# Reading a Greasy Groove with Charged Edges: A Minibinder on a STAS Domain

The site posed a mixed chemical problem. Two helices of the target offered a strip of small and medium hydrophobic side chains, bordered by positive and negative charges. A binder had to bury the oily part without leaving charges badly matched at the rim. The target was a STAS domain-containing protein from a Leptospiraceae bacterium, and the binder was a 72-residue minibinder. Structures and outcomes alike were computed by a model; no assay measured any of them.

Target sequence: MAINNLKVDEFEVETTLNKSVLELKFRGSIHAANPEEFMQPFFDDIINEALSRKLSLKCDFVELEYMNSASIPPLIHLLRQLAENEINGDFIYDSSRKVQTASFRALDVIARKSDYTNVKGV

Starting binder sequence: MSLEEKAEAMLEEFVREHPDEAKILSEEELKDMREIFFILFEMDPDIDYEDFKKLAVRVAKLFVEFVREANN

Backbone model:
Amino acid sequence: MAINNLKVDEFEVETTLNKSVLELKFRGSIHAANPEEFMQPFFDDIINEALSRKLSLKCDFVELEYMNSASIPPLIHLLRQLAENEINGDFIYDSSRKVQTASFRALDVIARKSDYTNVKGV
Amino acid sequence: MSLEEKAEAMLEEFVREHPDEAKILSEEELKDMREIFFILFEMDPDIDYEDFKKLAVRVAKLFVEFVREANN
């Protein structure tokens, strides 16, 4: 099954399969009031593909300029789906950006509860 | 009211209104949840409190579910 990209307004996620790693590159900005409406179905598809093909995930947020606080719940849900399905997931952000550092501190607190999920500043 | 005081108030409200879920969390995990609430306020400091409460409760319930599964 083909792995789809996501594009909603100025927000996009590019998917690339690199050997056994499914890479998601996040770009643009998330300003939507209810971002779960597009993020959740996309992440469900990603999880199903990773299970089907026994892939790990690499979520690269370095080029994401902005995400609102409403975007946090769908990302937590993705972390949970990774842990539930025993899929390794690395989340990478740009630690030199203060806005990203705050957002990914919240995700790191949660990710640390699982051996399958890791949040790392670069 | 400081962001720290707001986060503590929201934690107290969550524990009061959702005791069955809150009791699953250890003292350390309650401190983690308070830090998460602090960060959510920091991301959107002008958010209306009722909108923040809805977001915080969603996040808290997801965190509780995550902790429950991780502690299996």

On the target, one helix supplied Ile72, Pro73, Ile76, Leu79, Arg80, Ala83 and Glu84. Another supplied Ala102, Arg105, Ala106, Val109, Ile110 and Lys113. The binder answered with its helices 3 and 4. Each variant below carried one swap and was compared with the template, meaning the best design up to that point.

## Variant 1: Asp32 to Phe

The first swap, in binder helix 3, was Asp32 to Phe. By the model, this variant was less likely to bind, so the starting design remained the template. Asp32 had rested against the target's Val109. Phe32 had no contact that the model placed with confidence. A large, neutral ring was probably a poor substitute for a small acid here, next to a target surface that also carries Lys113.

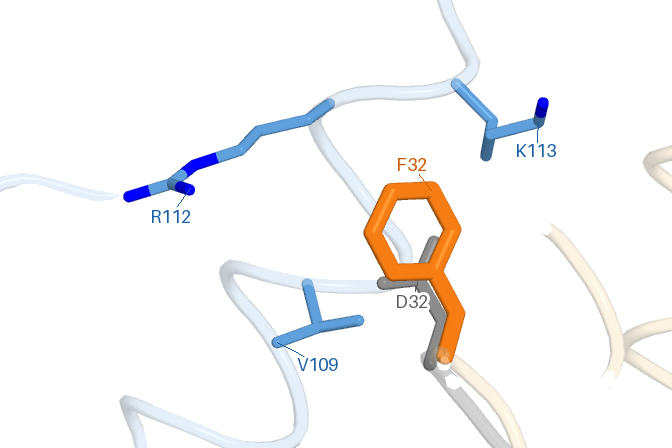
Close-up of Asp32 to Phe, with the old side chain in gray, the new one in orange and target residues Val109, Arg112 and Lys113 in blue. These views use one predicted model apiece and draw its polar contacts as dashes; the text counts only contacts that most of the models share.

## Variant 2: Glu65 to Arg

In binder helix 4, Glu65 to Arg reversed a charge. Predicted binding was unchanged, and the template stayed as it was. Glu65 had lain along the target's Arg80 and formed a salt bridge with it. Arg65 kept the contact but set two positive charges near each other. Binder residues Glu29 and Glu42 also lost their salt bridges, to Lys113 and Arg105 of the target. These losses would suggest a penalty, and the contacts do not explain why none appeared. One possible cushion was binder Glu69, which still paired with Arg80.

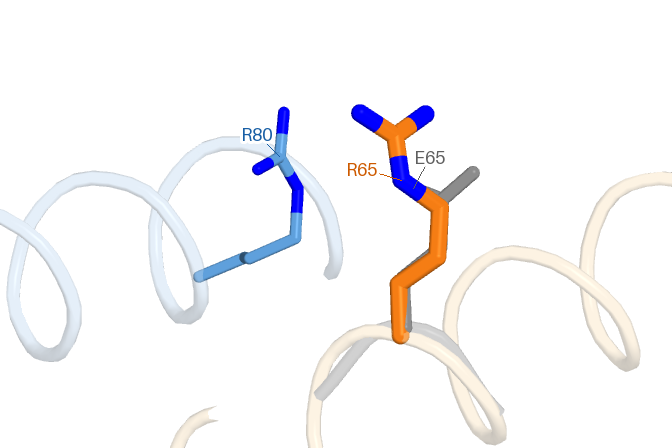
Close-up of Glu65 to Arg, with target residue Arg80.

## Variant 3: Phe63 to Val

Next, Phe63 in binder helix 4 was shortened: Phe63 to Val. The model saw no real change in predicted affinity, and the swap was not carried forward. Phe63 had covered the target's Ile110 and Lys113; Val63 reached only Ile110. Elsewhere, binder Glu69 lost its salt bridge with Arg80. Val is smaller but still hydrophobic, so keeping the contact with Ile110 may have been enough.

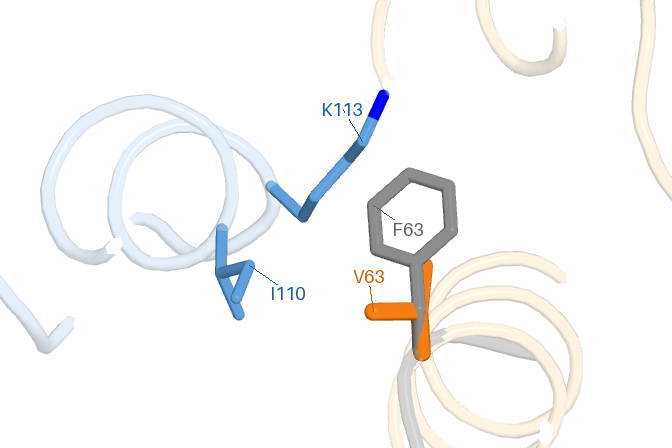
Close-up of Phe63 to Val, with target residues Ile110 and Lys113.

## Variant 4: Glu69 to Arg

Near the end of binder helix 4, the swap was Glu69 to Arg. Predicted binding was again about level with the template, which did not change. Glu69 had sat between two opposite charges on the target, forming a salt bridge with Arg80 while lying uncomfortably close to Glu84. Arg69 gave up the contact with Arg80 and kept the one with Glu84. The salt bridge between binder Glu29 and Lys113 was lost too. A plausible reading is a trade, with attraction to one target charge exchanged for attraction to the other.

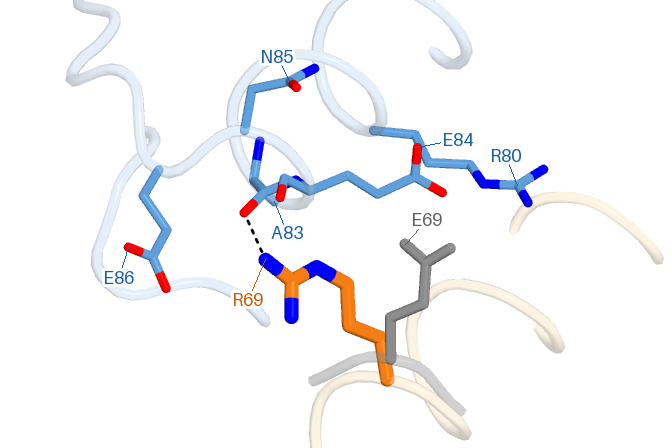
Close-up of Glu69 to Arg, with target residues Arg80, Ala83, Glu84, Asn85 and Glu86.

## Variant 5: Leu55 to Phe

At the start of the binder's helix 4 contacts, the swap was Leu55 to Phe. This variant was expected to be a stronger binder, by a plain margin, and it became the new template. Leu55 had touched the target's Ser69 and Pro73. Phe55 held both and added Ile72. Around it, binder Glu35 gained Val109 and Met43 gained Ala102, while Glu29 lost its salt bridge with Lys113, Leu40 lost Ile72 and Val59 lost Pro73. The larger aromatic ring probably covered more of the hydrophobic surface at this end of the groove.

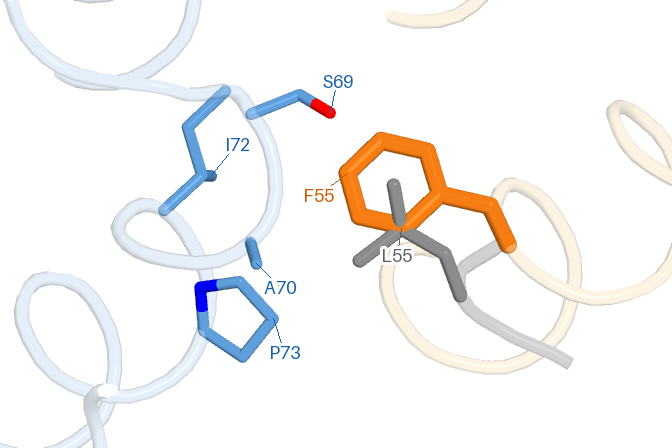
Close-up of Leu55 to Phe, with target residues Ser69, Ala70, Ile72 and Pro73.

## Variant 6: Ile39 to Leu

Back in binder helix 3, Ile39 to Leu rearranged a side chain without changing its size. The result was a large predicted gain, and Leu39 joined Phe55 in the template. Both Ile39 and Leu39 touched the same target residues: Ala102, Arg105 and Ala106. Nearby, binder Glu42 exchanged its salt bridge with Arg105 for a contact with Ala102. Leu's different branching may have suited the surface better, but the contacts alone do not account for so large an effect.

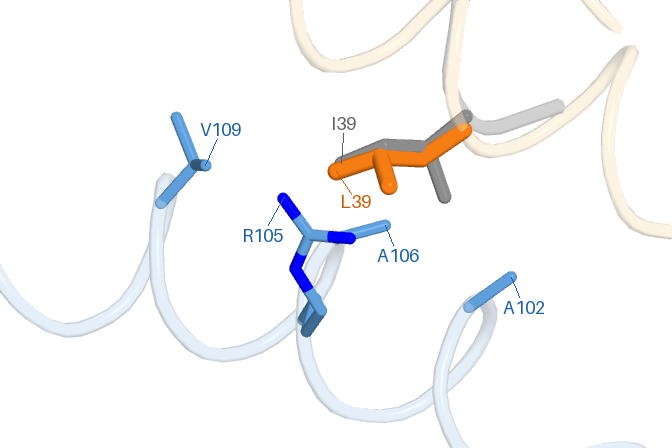
Close-up of Ile39 to Leu, with target residues Ala102, Arg105, Ala106 and Val109.

## Variant 7: Ile47 to Met

The loop between the binder's helices was probed with Ile47 to Met. Predicted affinity neither rose nor fell noticeably, and the template was kept. Ile47 had no steady contact with the target, and Met47 managed only a marginal one with Ser69. A position so loosely engaged probably had little influence on binding.

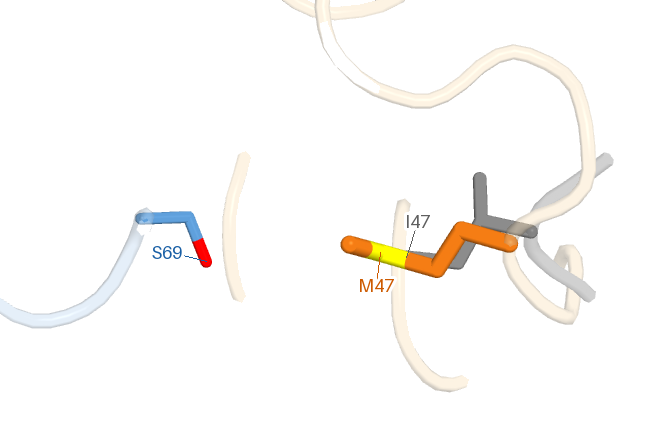
Close-up of Ile47 to Met, with target residue Ser69.

## Variant 8: Leu62 to Asn

In the middle of binder helix 4, Leu62 to Asn put a polar side chain in a hydrophobic place. The model predicted a large loss, and the swap was dropped. Leu62 had lain against the target's Pro73 and Ile76; Asn62 kept only Ile76. Binder Glu29 regained a salt bridge with Lys113, while Glu65 lost its own with Arg80. The likely cause was a polar amide set against an oily surface.

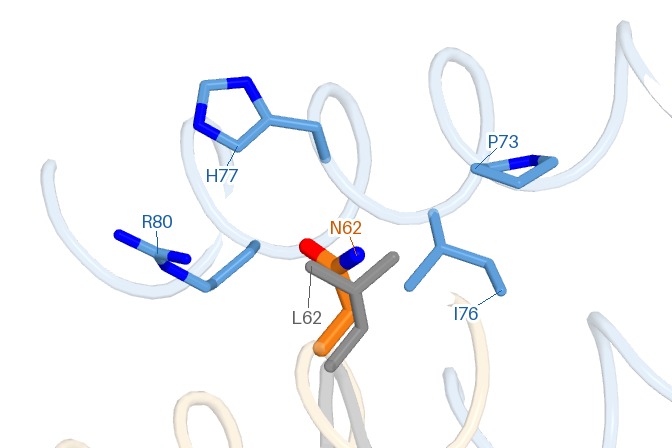
Close-up of Leu62 to Asn, with target residues Pro73, Ile76, His77 and Arg80.

## Variant 9: Ile36 to Val

Binder helix 3 was then trimmed slightly, with Ile36 to Val. Despite the modest edit, this variant was expected to be a much weaker binder, and Ile36 stayed in the template. Ile36 had bridged Val109 and Ile110 on the target. Val36 held on to Val109 but no longer reached Ile110. The shorter side chain probably left part of the hydrophobic surface uncovered.

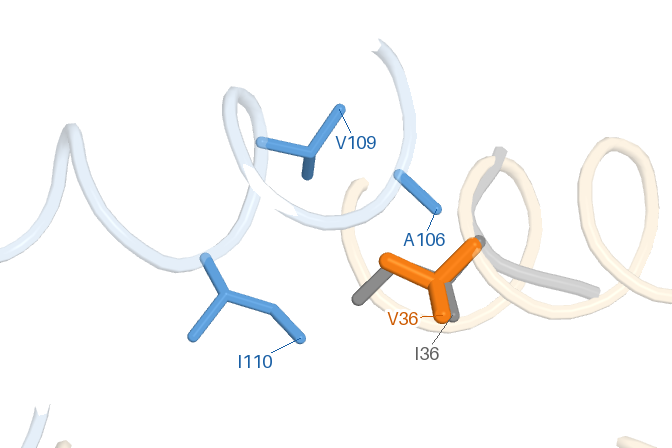
Close-up of Ile36 to Val, with target residues Ala106, Val109 and Ile110.

## Variant 10: Leu39 to Met

Position 39 of the binder was revisited with Leu39 to Met. Predicted binding was sharply reduced, so Leu39 was retained. Met39 lost Ala102, kept Arg105 and Ala106, and picked up Val109. Other binder residues even gained contacts: Glu29 with Lys113, Arg58 with Glu36, and Val59 with Ile76. The tally of contacts therefore does not explain the loss. Perhaps the longer Met fitted less neatly beside the small Ala102.

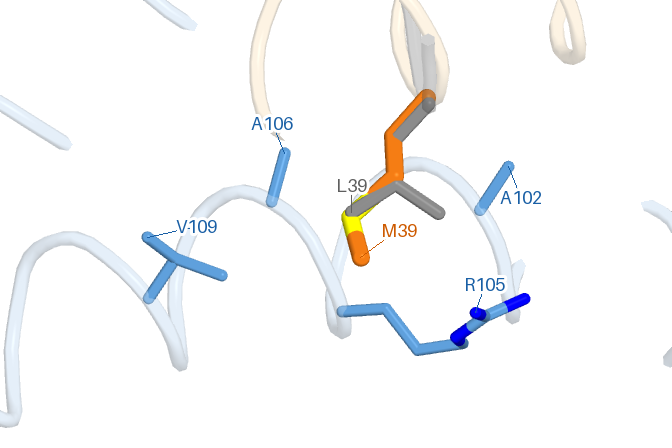
Close-up of Leu39 to Met, with target residues Ala102, Arg105, Ala106 and Val109.

## Variant 11: Arg58 to Lys

In binder helix 4, Arg58 to Lys exchanged one positive side chain for another. By the model, the two were equally likely to bind, and the template was left alone. Both Arg58 and Lys58 rested on the target's Pro73. With charge and contact preserved, a neutral result was unsurprising.

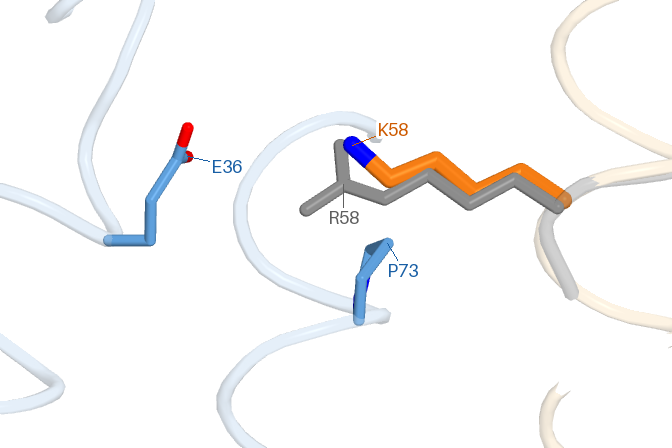
Close-up of Arg58 to Lys, with target residues Glu36 and Pro73.

## Variant 12: Leu62 to Phe

Binder position 62 came up again, this time with Leu62 to Phe. Predicted affinity decreased greatly, and Leu62 remained. Phe62 kept Pro73 and Ile76 and added His77 on the target, and binder Val59 gained Ile76, while Glu42 lost Ala102. More contact did not mean better predicted binding. The ring was hydrophobic, like Leu, so its larger size is the likelier problem.

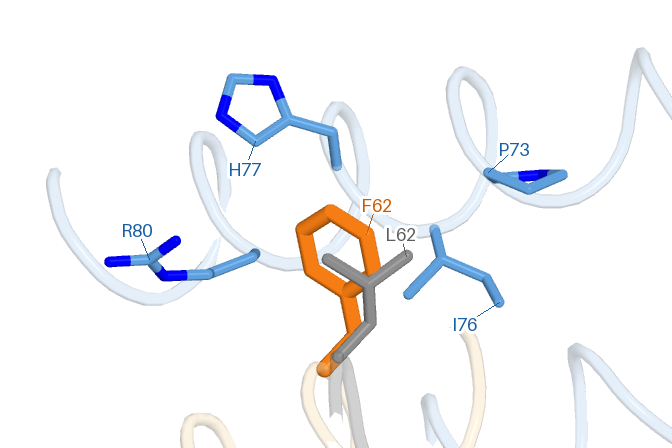
Close-up of Leu62 to Phe, with target residues Pro73, Ile76, His77 and Arg80.

## Variant 13: Phe66 to Ala

Further along binder helix 4, Phe66 to Ala removed a whole ring. This brought a large predicted loss, and the template kept its Phe. Phe66 had spanned both sides of the groove, touching Leu79, Arg80, Ala83, Ile110, Lys113 and Ser114 of the target. Ala66 retained only a faint contact with Arg80. Small gains elsewhere, at binder Glu29 and Val59, did not make up for it, presumably because so much hydrophobic cover had gone.

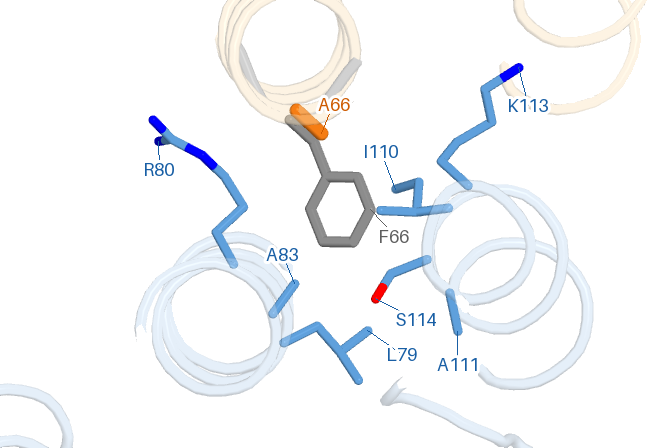
Close-up of Phe66 to Ala, with target residues Leu79, Arg80, Ala83, Ile110, Ala111, Lys113 and Ser114.

## Variant 14: Phe55 to His

The swap at binder position 55 was now Phe55 to His, one aromatic ring for a more polar one. It was expected to be a far weaker binder, and Phe55 stayed. His55 left Ser69, Ile72 and Pro73 and touched the target's Ala70 instead. Binder Leu40 and Val59 moved onto Ile72, and the Lys113 salt bridge passed from Asp32 to Glu29. Aromaticity alone was apparently not sufficient; the polar ring probably suited this hydrophobic patch poorly.

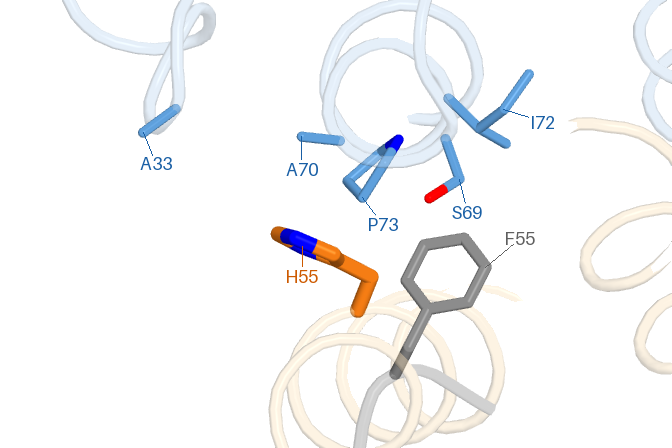
Close-up of Phe55 to His, with target residues Ala33, Ser69, Ala70, Ile72 and Pro73.

## Variant 15: Asp32 to Asn

Asp32 to Asn kept the size of the binder side chain nearly constant and removed its charge. The model rated this variant much less likely to bind, and Asp32 was kept. In the template, Asp32 touched Val109 and formed a salt bridge with Lys113 on the target. Asn32 had no confidently modelled contact. The missing negative charge is the simplest explanation, and it also fits the earlier Phe variant.

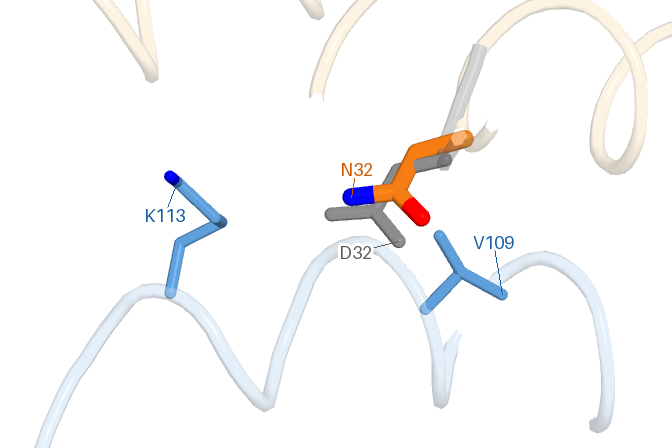
Close-up of Asp32 to Asn, with target residues Val109 and Lys113.

## Variant 16: Glu69 to Val

The swap was Glu69 to Val, at a binder position tried earlier with Arg. Predicted binding was improved, plainly though not hugely, and Val69 entered the template. Glu69 had by then been left close to the like-charged Glu84, with no compensating partner. Val69 lay against Arg80, Ala83 and Glu84 of the target. The binder's own Ala70 gained Lys113 and Ser114, while Glu42 lost Ala102. Removing the repulsion may have helped, but Arg69 had removed it too without a gain. The new contact with Ala83, which Arg69 lacked, suggests that a small hydrophobic side chain mattered as well.

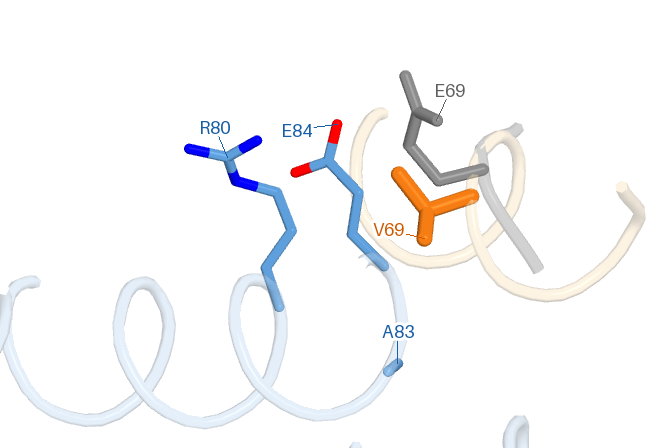
Close-up of Glu69 to Val, with target residues Arg80, Ala83 and Glu84.

## What this target wants from a binder

The best design overall was this last one, carrying Leu39, Phe55 and Val69, and it was predicted to bind far better than the starting design.

Final binder sequence: MSLEEKAEAMLEEFVREHPDEAKILSEEELKDMREIFFLLFEMDPDIDYEDFKKFAVRVAKLFVEFVRVANN

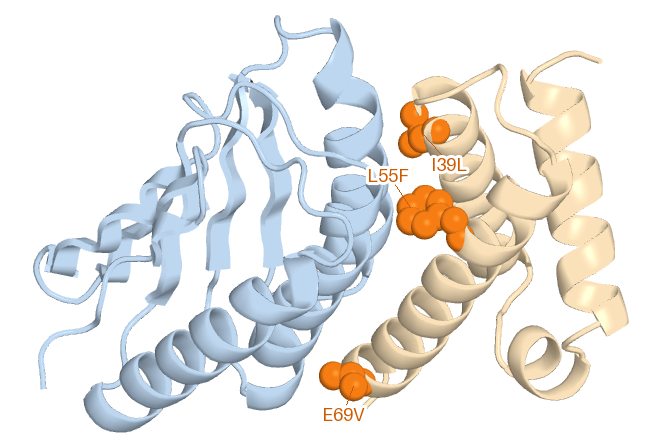
The whole final complex, with the target in pale blue, the binder in pale orange and the side chains that differ from the start as orange spheres.

The predictions favor a continuous hydrophobic face on the binder, with each side chain sized to its place. Position 55 favored Phe over Leu, and strongly over His, against Ser69, Ile72 and Pro73. Position 39 favored Leu over both Ile and Met beside Ala102, Arg105 and Ala106, though the contacts do not fully show why. Position 62 wanted Leu: Asn was probably too polar and Phe too large. Position 36 needed the reach of Ile to Ile110, and position 66 needed a large side chain such as Phe to span the groove.

Charge counted most clearly at position 32, where an acid near Lys113 was favored and neither neutral replacement held up. At position 69, Val did better than Glu near Glu84, while Arg merely matched Glu in the starting design. Positions 47, 58, 63 and 65 tolerated the single swaps tried there, although those at 63 and 65 were tested only in the starting design. What the predictions advise against is polar groups over the Ile72 and Pro73 patch, trimming of the central hydrophobic side chains, and the assumption that more contacts always mean tighter binding.